The target is a bacteriocin immunity protein from bacteria.

Target sequence: MNNNKKNQYLEMFLDIADELLQEQKIKSRRDFSSRYLNKCSNYIGSLVYQDKKPSIASGWTLFVNLNRQKQLPQWQKKLSDTLYNMALKD

Starting minibinder: SELTEEERARLEDDAREQERNIRGLKQLIRDYARGARRARSREGRASNERMLRVAQAALRLIERQYRKTRRKLA

Predicted starting complex, target first:
Amino acid sequence: MNNNKKNQYLEMFLDIADELLQEQKIKSRRDFSSRYLNKCSNYIGSLVYQDKKPSIASGWTLFVNLNRQKQLPQWQKKLSDTLYNMALKD
Amino acid sequence: SELTEEERARLEDDAREQERNIRGLKQLIRDYARGARRARSREGRASNERMLRVAQAALRLIERQYRKTRRKLA
């Protein structure tokens, strides 16, 4: 099975959003888009519908917000590793 | 170079986002450096130092992107 599906990066965002929902830090994916990605409220939902990757910049925004809020420390390494590897591709 | 109003607005949004990320990363760098100094275990120090290196690398990448954005807006 080929694992080159581009939605792995999007799935990570959704997993993080789901954990924030479970911890009651956000009320919805729309809330996630605005408060943790600093994007319009339909940003993550639009990406899901179109099966598109979030921008690298939105990933760094998410990393900064989670770390400044001391939230979801288990994601700190995986998120930064993913973003770093994506940035190395230029 | 000639920008449409829409292109200029998008680049200005990019620049603002990059500026916020730069400030956030600088703060994280300070926090991780302090955490490494105050760590009471070898594991705690190593974790802070690893995250410090990650944040520093990220800062260099985003600062480069910011300079490119600023050149397009000039």
């Amino acid at each position: 099975m080929n694992n080159n599906k581009k939605n792995q990066y999007l799935e990570m965002f959704l997993d993080i959003a789901d954990e924030l929902l479970q911890e009651q830090k956000i009320k919805s994916r729309r809330d996630f888009s605005s408060r943790y990605l600093n994007k319009c409220s339909n940003y993550i939902g639009s990406l899901v519908y179109q099966d598109k990757k979030p921008s690298i910049a939105s990933g760094w925004t998410l990393f900064v917000n989670l770390n400044r809020q001391k939230q979801l420390p288990q994601w700190q390494k995986k998120l930064s590793d993913t973003l770093y590897n994506m940035a190395l591709k230029d | 170079s000639e920008l449409t109003e829409e292109e200029r607005a998008r680049l200005e949004d990019d620049a603002r986002e990059q500026e916020r990320n730069i400030r956030g990363l600088k703060q994280l760098i300070r926090d991780y450096a302090r955490g490494a100094r105050r760590a009471r275990s070898r594991e705690g120090r190593a974790s802070n130092e690893r995250m410090l290196r990650v944040a520093q690398a990220a800062l260099r990448l985003i600062e480069r992107q910011y300079r490119k954005t600023r050149r397009k807006l000039a």

All structures and binding outcomes described here come from computation, and none has been measured.

Round 1 makes the substitution L25D, which is expected to weaken binding. In the starting design, L25 on the binder's first helix rests against the target's F63 and V64, whereas aspartate only grazes V64. Binder N21 picks up some packing on target T61, but a short, charged side chain is probably a poor partner for the hydrophobic patch that leucine covered. The starting design remains the current lead.

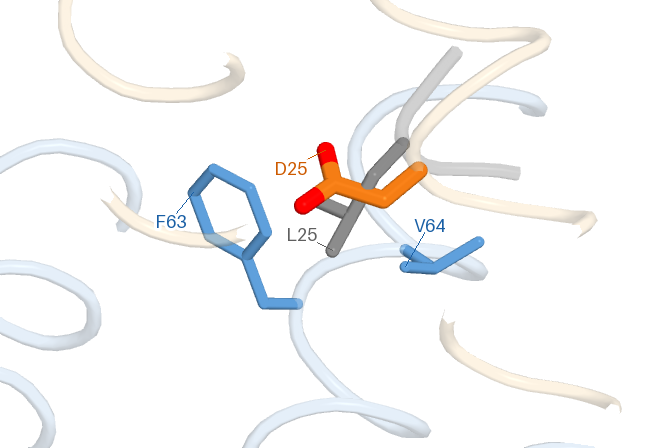
L25D beside target F63 and V64, with the old side chain in gray, the new one in orange and target residues in blue. Here and below, any dashes link polar atoms that lie close in one sampled model; a bond that most other predictions lack is treated as absent in the text.

Round 2 combines L28E, Y32E and A57R, and the predicted affinity declines sharply. In the lead, binder L28 lies against target F63, V64, N67 and R68, binder Y32 hydrogen-bonds to target N67, and binder A57 touches target Y84. The variant cannot be placed reliably on the target, so its contacts are unknown. Putting charges at these uncharged contact positions may be too disruptive, but the substitutions cannot be judged separately.

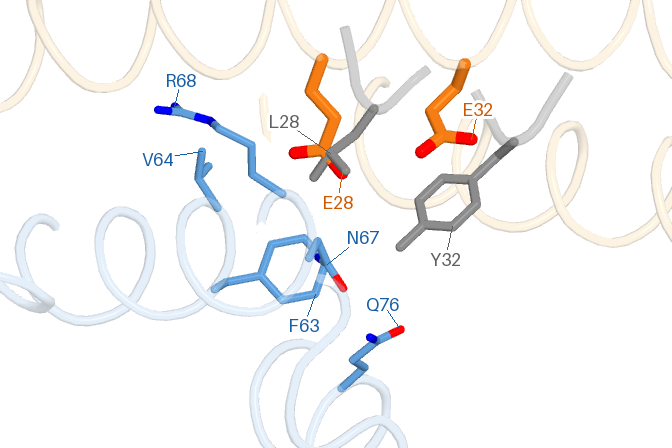
L28E and Y32E with target F63, V64, N67, R68 and Q76.

With E17Q, Q27V and L28E in round 3, the modelled interaction loses much of its strength against the current lead, and no dependable binding geometry emerges. Glutamine lacks the charge that binder E17 uses for a salt bridge to target K39. The other substitutions replace Q27 and L28, which both lean on target R68. L28E recurs from round 2, making it a suspect, though again it has company.

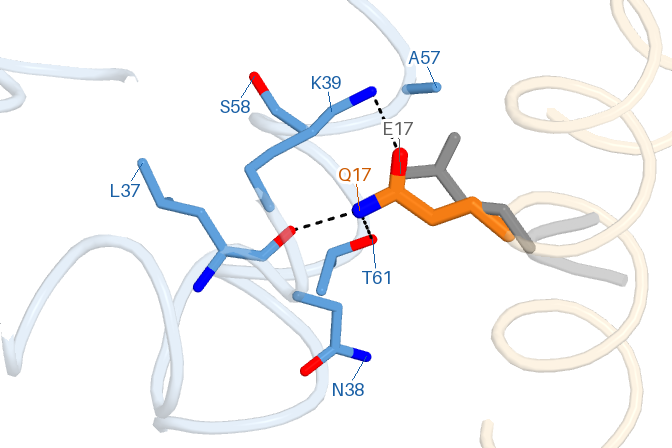
E17Q near target K39, A57 and T61.

Round 4 brings R20H, L28F and D31E, and the prediction places the variant far below the current lead. Binder R20 only brushes target N38, and D31 has no consistent partner, so L28 is the only well-engaged residue replaced. A rigid phenyl ring may fit poorly where leucine sat, although the position of this variant is too uncertain to confirm a clash.

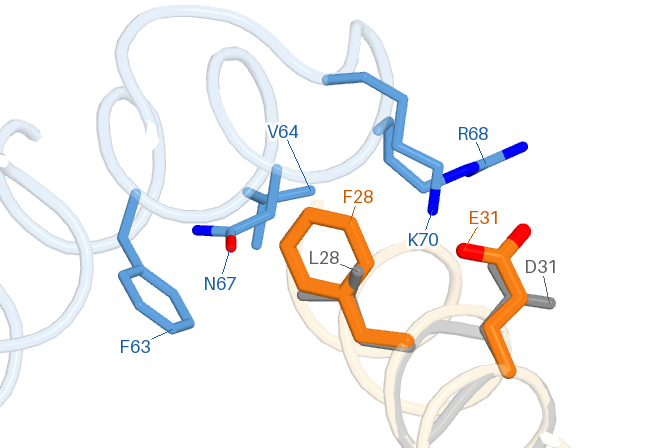
L28F and D31E near target F63, V64, N67 and R68, with the variant laid onto the earlier design's pose.

Round 5 changes the second helix with M51Y, A58L and L61K, and the model's guess is that they greatly weaken binding. In the lead, M51 meets target F63 and Q76, A58 meets target W60, and L61 meets target A87. The variant has no trustworthy pose. Extra bulk at 51 and 58, or a charge at 61, could each upset this largely nonpolar packing.

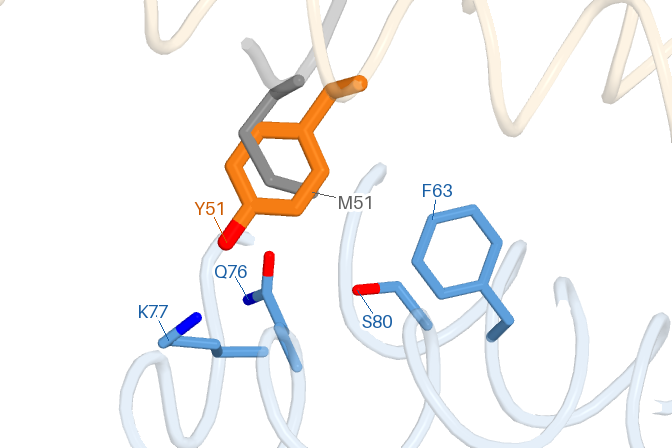
M51Y with target F63, Q76, K77 and S80.

In round 6, L25F with A58E is expected to weaken binding severely, and the model finds no convincing placement. Phenylalanine keeps binder position 25 hydrophobic but asks for more room beside target F63 and V64. Glutamate puts a longer, charged side chain where a methyl group met target W60. Either could be responsible.

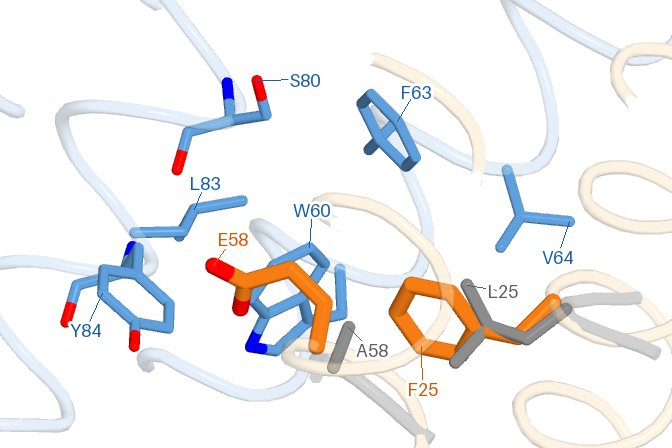
L25F and A58E near target W60, F63 and V64, with the variant laid onto the earlier design's pose.

For the round 7 variant, R20L with L28M and A58L, the computed affinity falls steeply, again without a reliable pose. Binder R20 has little contact to lose, and methionine is usually a mild replacement for leucine. That casts suspicion on A58L, which adds a branched side chain against target W60 as it did in round 5, but neither round isolates it.

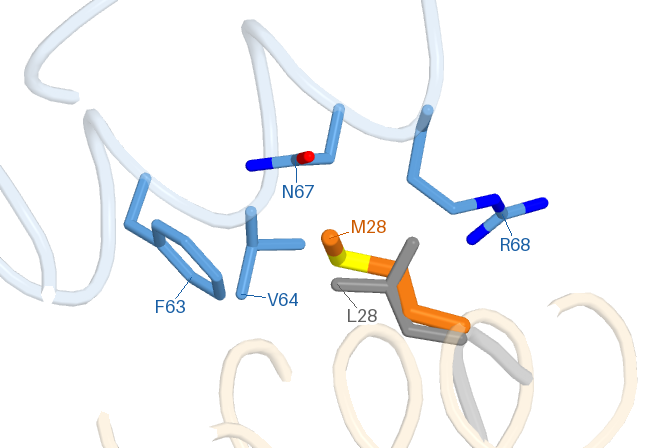
L28M near target F63, V64, N67 and R68, with the variant laid onto the earlier design's pose.

Round 8 introduces L28Y, A57S and A58R, and the predicted interaction is far weaker than the current lead's. Serine adds a hydroxyl where binder A57 touches target Y84, tyrosine enlarges position 28, and arginine greatly lengthens the residue facing target W60. Crowding is plausible, but there is no credible complex to inspect. The starting design is still the lead.

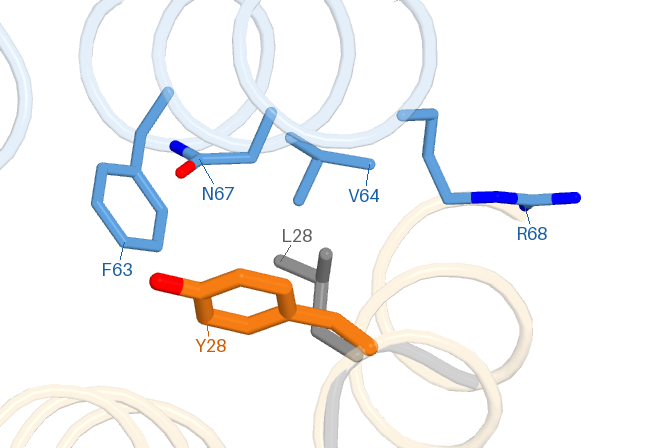
L28Y near target F63, V64, N67 and R68, with the variant laid onto the earlier design's pose.

Round 9 pairs Q18Y with A55S, and the prediction ranks the pair above the current lead. Binder Q18 had no steady partner, whereas the tyrosine ring packs on target A57. Position 55 makes no lasting contact before or after. The binder also shifts: its A58, L61 and Q65 gain packing on target F63, W60 and A87, respectively, while its L28 and M51 leave F63 and its Q27 leaves target R68. The new aromatic contact is an appealing explanation, though the serine's share is unknown. Both substitutions are carried forward.

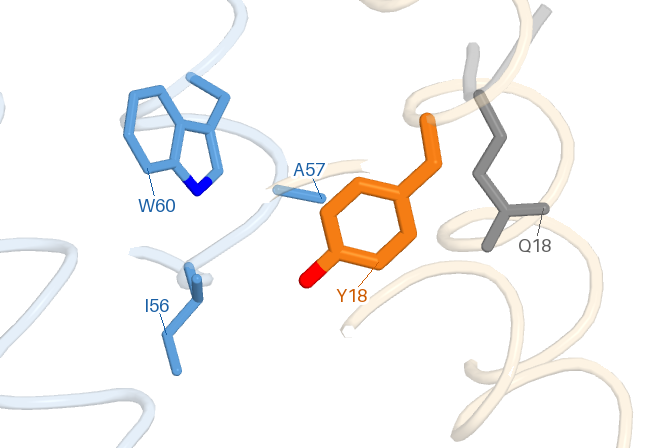
Q18Y with target I56, A57 and W60.

Round 10 tries D14V, N21D and L61W, which the model expects to weaken binding greatly. In the new lead, binder N21 hydrogen-bonds to target T61 and the backbone of target A57, while packing on target W60 and V64. Aspartate has a similar shape but is charged and lacks the amide's hydrogen-bond donor. Binder D14 touches target A57, and L61 sits against target W60 and Y84, where tryptophan may be too large. With no reliable pose, the cause stays open, and the lead stands.

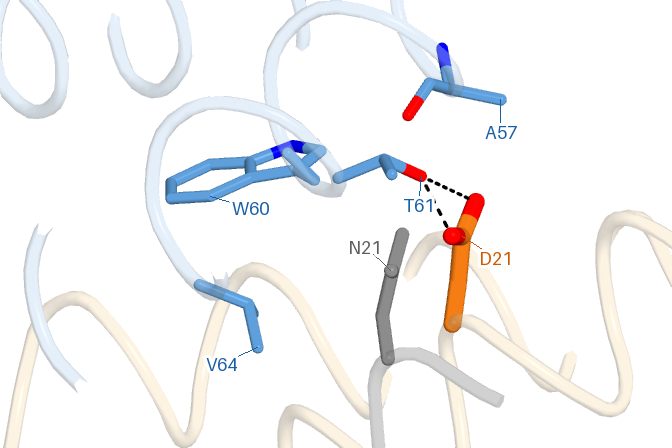
N21D with target A57, W60, T61 and V64.

Round 11's V54I, E63K and Q65N are expected to improve binding. The substituted residues explain little of this. Binder I54 only skims target F63 and Q76, where valine packed on F63, and binder position 63 remains without a steady partner. N65 keeps glutamine's hydrogen bond to target W60 and its packing on target A87.

Elsewhere, binder R64 gains a hydrogen bond to target Y84, and K68 gains one to the backbone of target A87. Binder N21 trades its target A57 backbone bond and W60 packing for packing on T61, and L25 leaves target V64. Better anchoring toward the end of the second helix may outweigh those losses. All three substitutions join the lead.

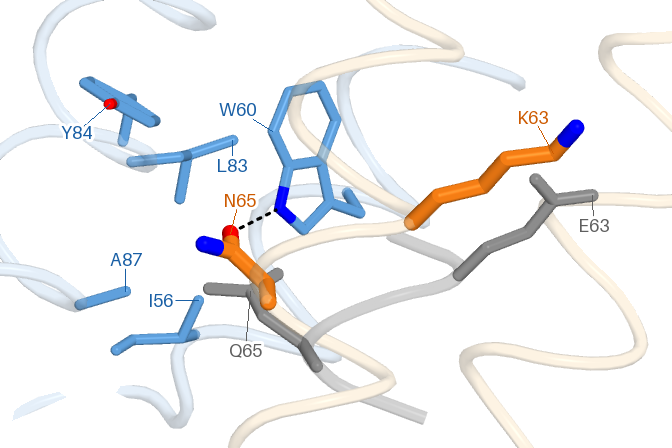
Q65N and E63K with target W60, Y84 and A87.

For L28Y, L61E and I62R in round 12, the predicted affinity drops heavily, and the binder finds no well-defined position. In the lead, L28 packs on target N67 and R68, L61 on target W60, S80 and Y84, and I62 on target W60. Replacing the leucine and isoleucine beside that tryptophan with charged residues probably spoils a hydrophobic cluster, though the tyrosine may also contribute.

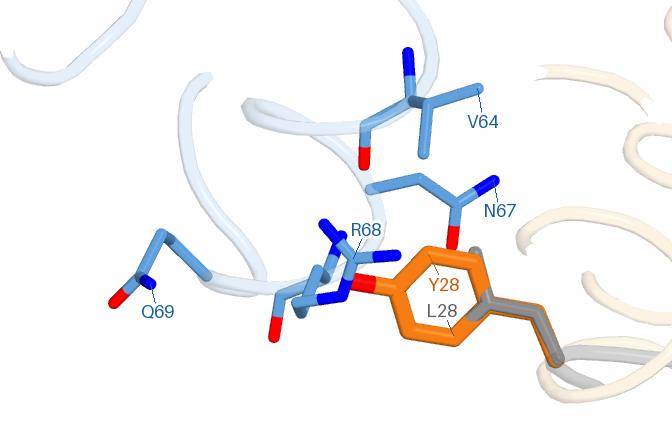
L28Y near target V64, N67 and R68, with the variant laid onto the earlier design's pose.

Round 13 tests L28N alone, and the modelled interaction gains a great deal of strength over the current lead. Leucine could only pack against target N67 and R68. Asparagine keeps the R68 contact and hydrogen-bonds to N67 and the backbone of target V64. Binder N21 also recovers its bond to the backbone of target A57, and binder Y32 gains a bond to the backbone of target N67 and packing on target K70.

The site apparently suits a compact amide that can both donate and accept hydrogen bonds, which none of the earlier replacements at 28 supplied. Here the credit belongs to a single substitution, and it enters the lead.

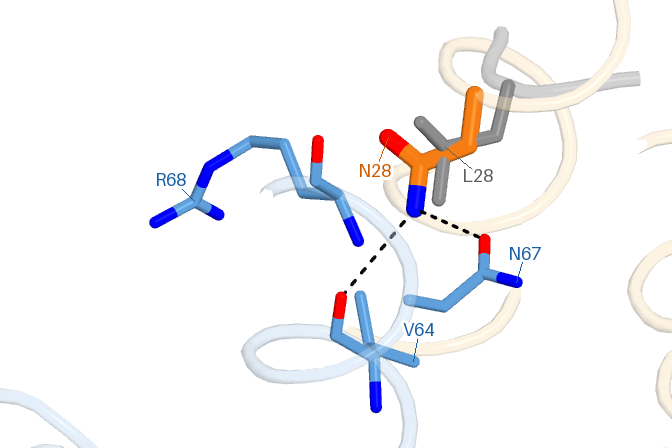
L28N with target V64, N67 and R68.

Round 14 applies E17G and N28E, and the prediction puts this variant far below the current lead. Glycine gives up binder E17's salt bridge to target K39, its hydrogen bond to target T61 and its packing on target A57. Glutamate at 28 still touches target R68 but loses asparagine's hydrogen bonds. Binder D13 takes over the salt bridge, yet Y18, L25 and Y32 all lose packing. Both substitutions remove polar anchors, so either may drive the decline.

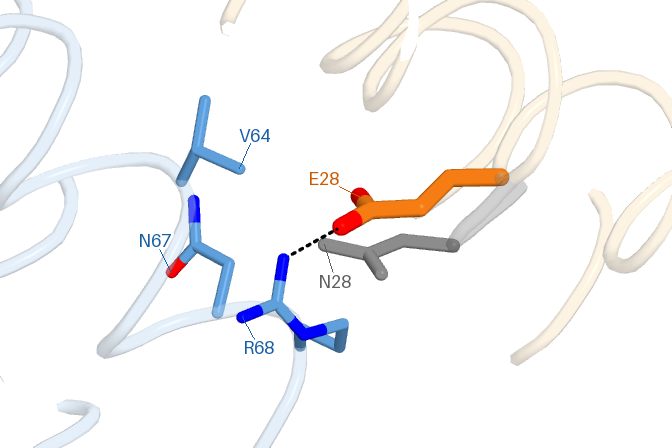
N28E with target V64, N67 and R68.

In round 15, the model's guess is that E17M, Y18F and L25W weaken binding drastically, and it offers no firm pose. Methionine cannot form the salt bridge to target K39. Phenylalanine keeps the ring that binder Y18 lays on target A57 and W60 but drops its hydroxyl, while tryptophan adds considerable bulk beside target F63. Lost charge and crowding are both reasonable suspects.

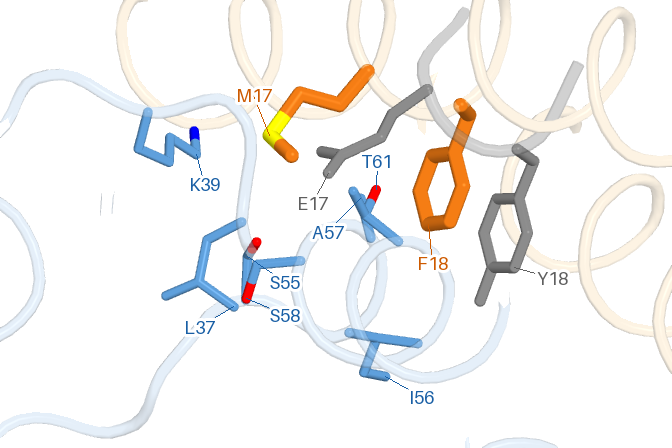
E17M and Y18F near target K39, A57 and T61.

Round 16 makes the single substitution A58M, which is expected to weaken binding considerably. Like alanine, methionine packs on target W60 and F63, and it also reaches target S80. However, binder R50 loses target P73, and binder M51 loses target N67 and K70. The longer side chain may prop the second helix away from the target, showing how a residue can add contact locally at a cost to the wider interface.

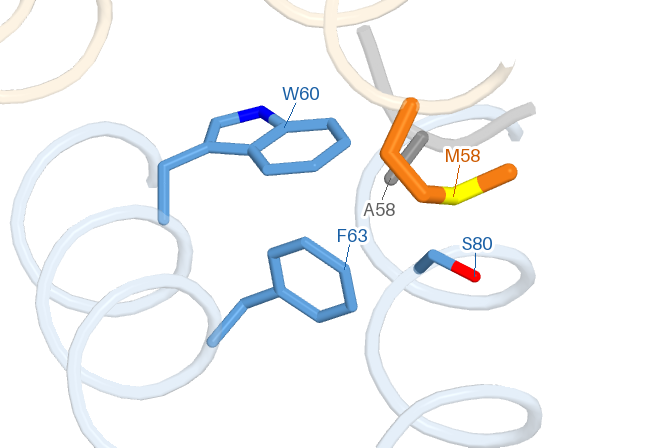
A58M with target W60, F63 and S80.

For Y18V, A58L and L61V in round 17, the computed affinity declines markedly. Valine at 18 loses the ring's packing on target A57 and W60. Leucine at 58 still meets target W60 and F63, while valine at 61 keeps target Y84 and exchanges W60 and S80 for A87. The binder shifts, gaining some contacts through Y32 and M51 but losing others at D14, E17 and N21. A looser hold by the first helix may explain the result, without identifying one culprit.

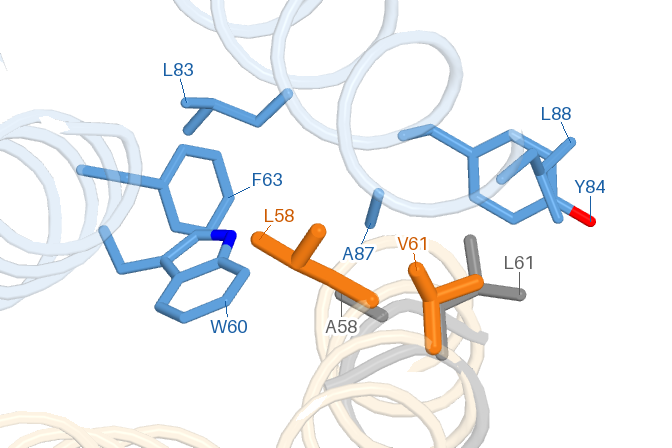
L61V and A58L near target W60, F63, Y84 and A87, with the old binder laid onto the new pose.

With A58I in round 18, the predicted interaction is much weaker than the current lead's. Isoleucine keeps target W60 but touches target I56 in place of F63, and the binder adopts a different pose. Its branch close to the backbone probably cannot fit the space alanine occupies. This agrees with A58M and with the combined variants carrying leucine, glutamate or arginine here.

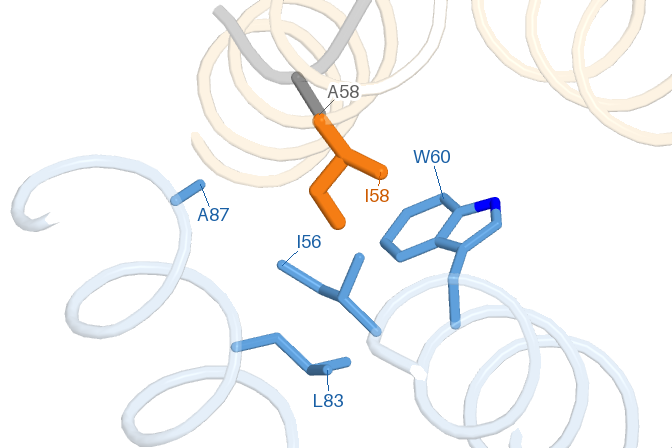
A58I near target I56, W60, L83 and A87, with the old binder laid onto the new pose.

The best design overall comes from round 13 and carries Q18Y, L28N, V54I, A55S, E63K and Q65N. It is predicted to bind far better than the start, and its interface is modelled with confidence.

Final sequence: SELTEEERARLEDDAREYERNIRGLKQNIRDYARGARRARSREGRASNERMLRISQAALRLIKRNYRKTRRKLA

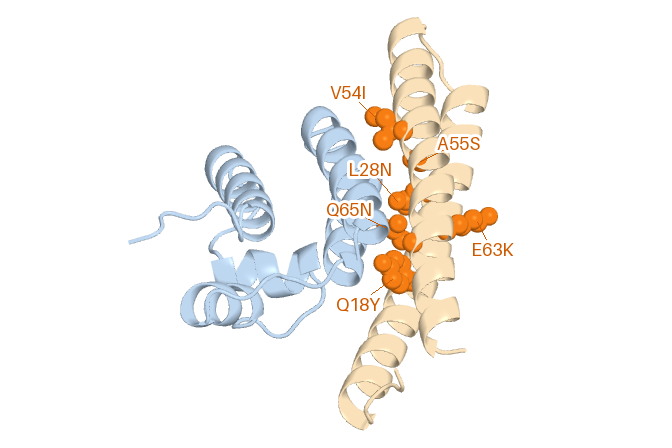
The final complex, with the target in pale blue, the binder in pale orange and side chains that differ from the start as orange spheres.

The predictions favor a binder that covers target W60 and F63 with closely fitted nonpolar side chains. That means leucine at binder positions 25 and 61, isoleucine at 62, a tyrosine ring at 18 and, most clearly, a small alanine at 58. Around this core they favor well-placed polar groups, above all asparagine at 28 for target N67 and the V64 backbone. The best design also uses E17 for target K39, N21 for target T61 and the A57 backbone, and Y32 for target N67. Along its second helix, S55, R64 and N65 hydrogen-bond to target N67, Y84 and W60, respectively, while K68 and K72 engage the stretch around target D90.

The firmest things to avoid, from single substitutions, are a larger side chain at binder position 58 and aspartate at 25. Removing the charge at 17, placing glutamate or an aromatic ring at 28, and putting charges at 61 or 62 also accompany weaker predicted binding, though those changes were tested only in combination.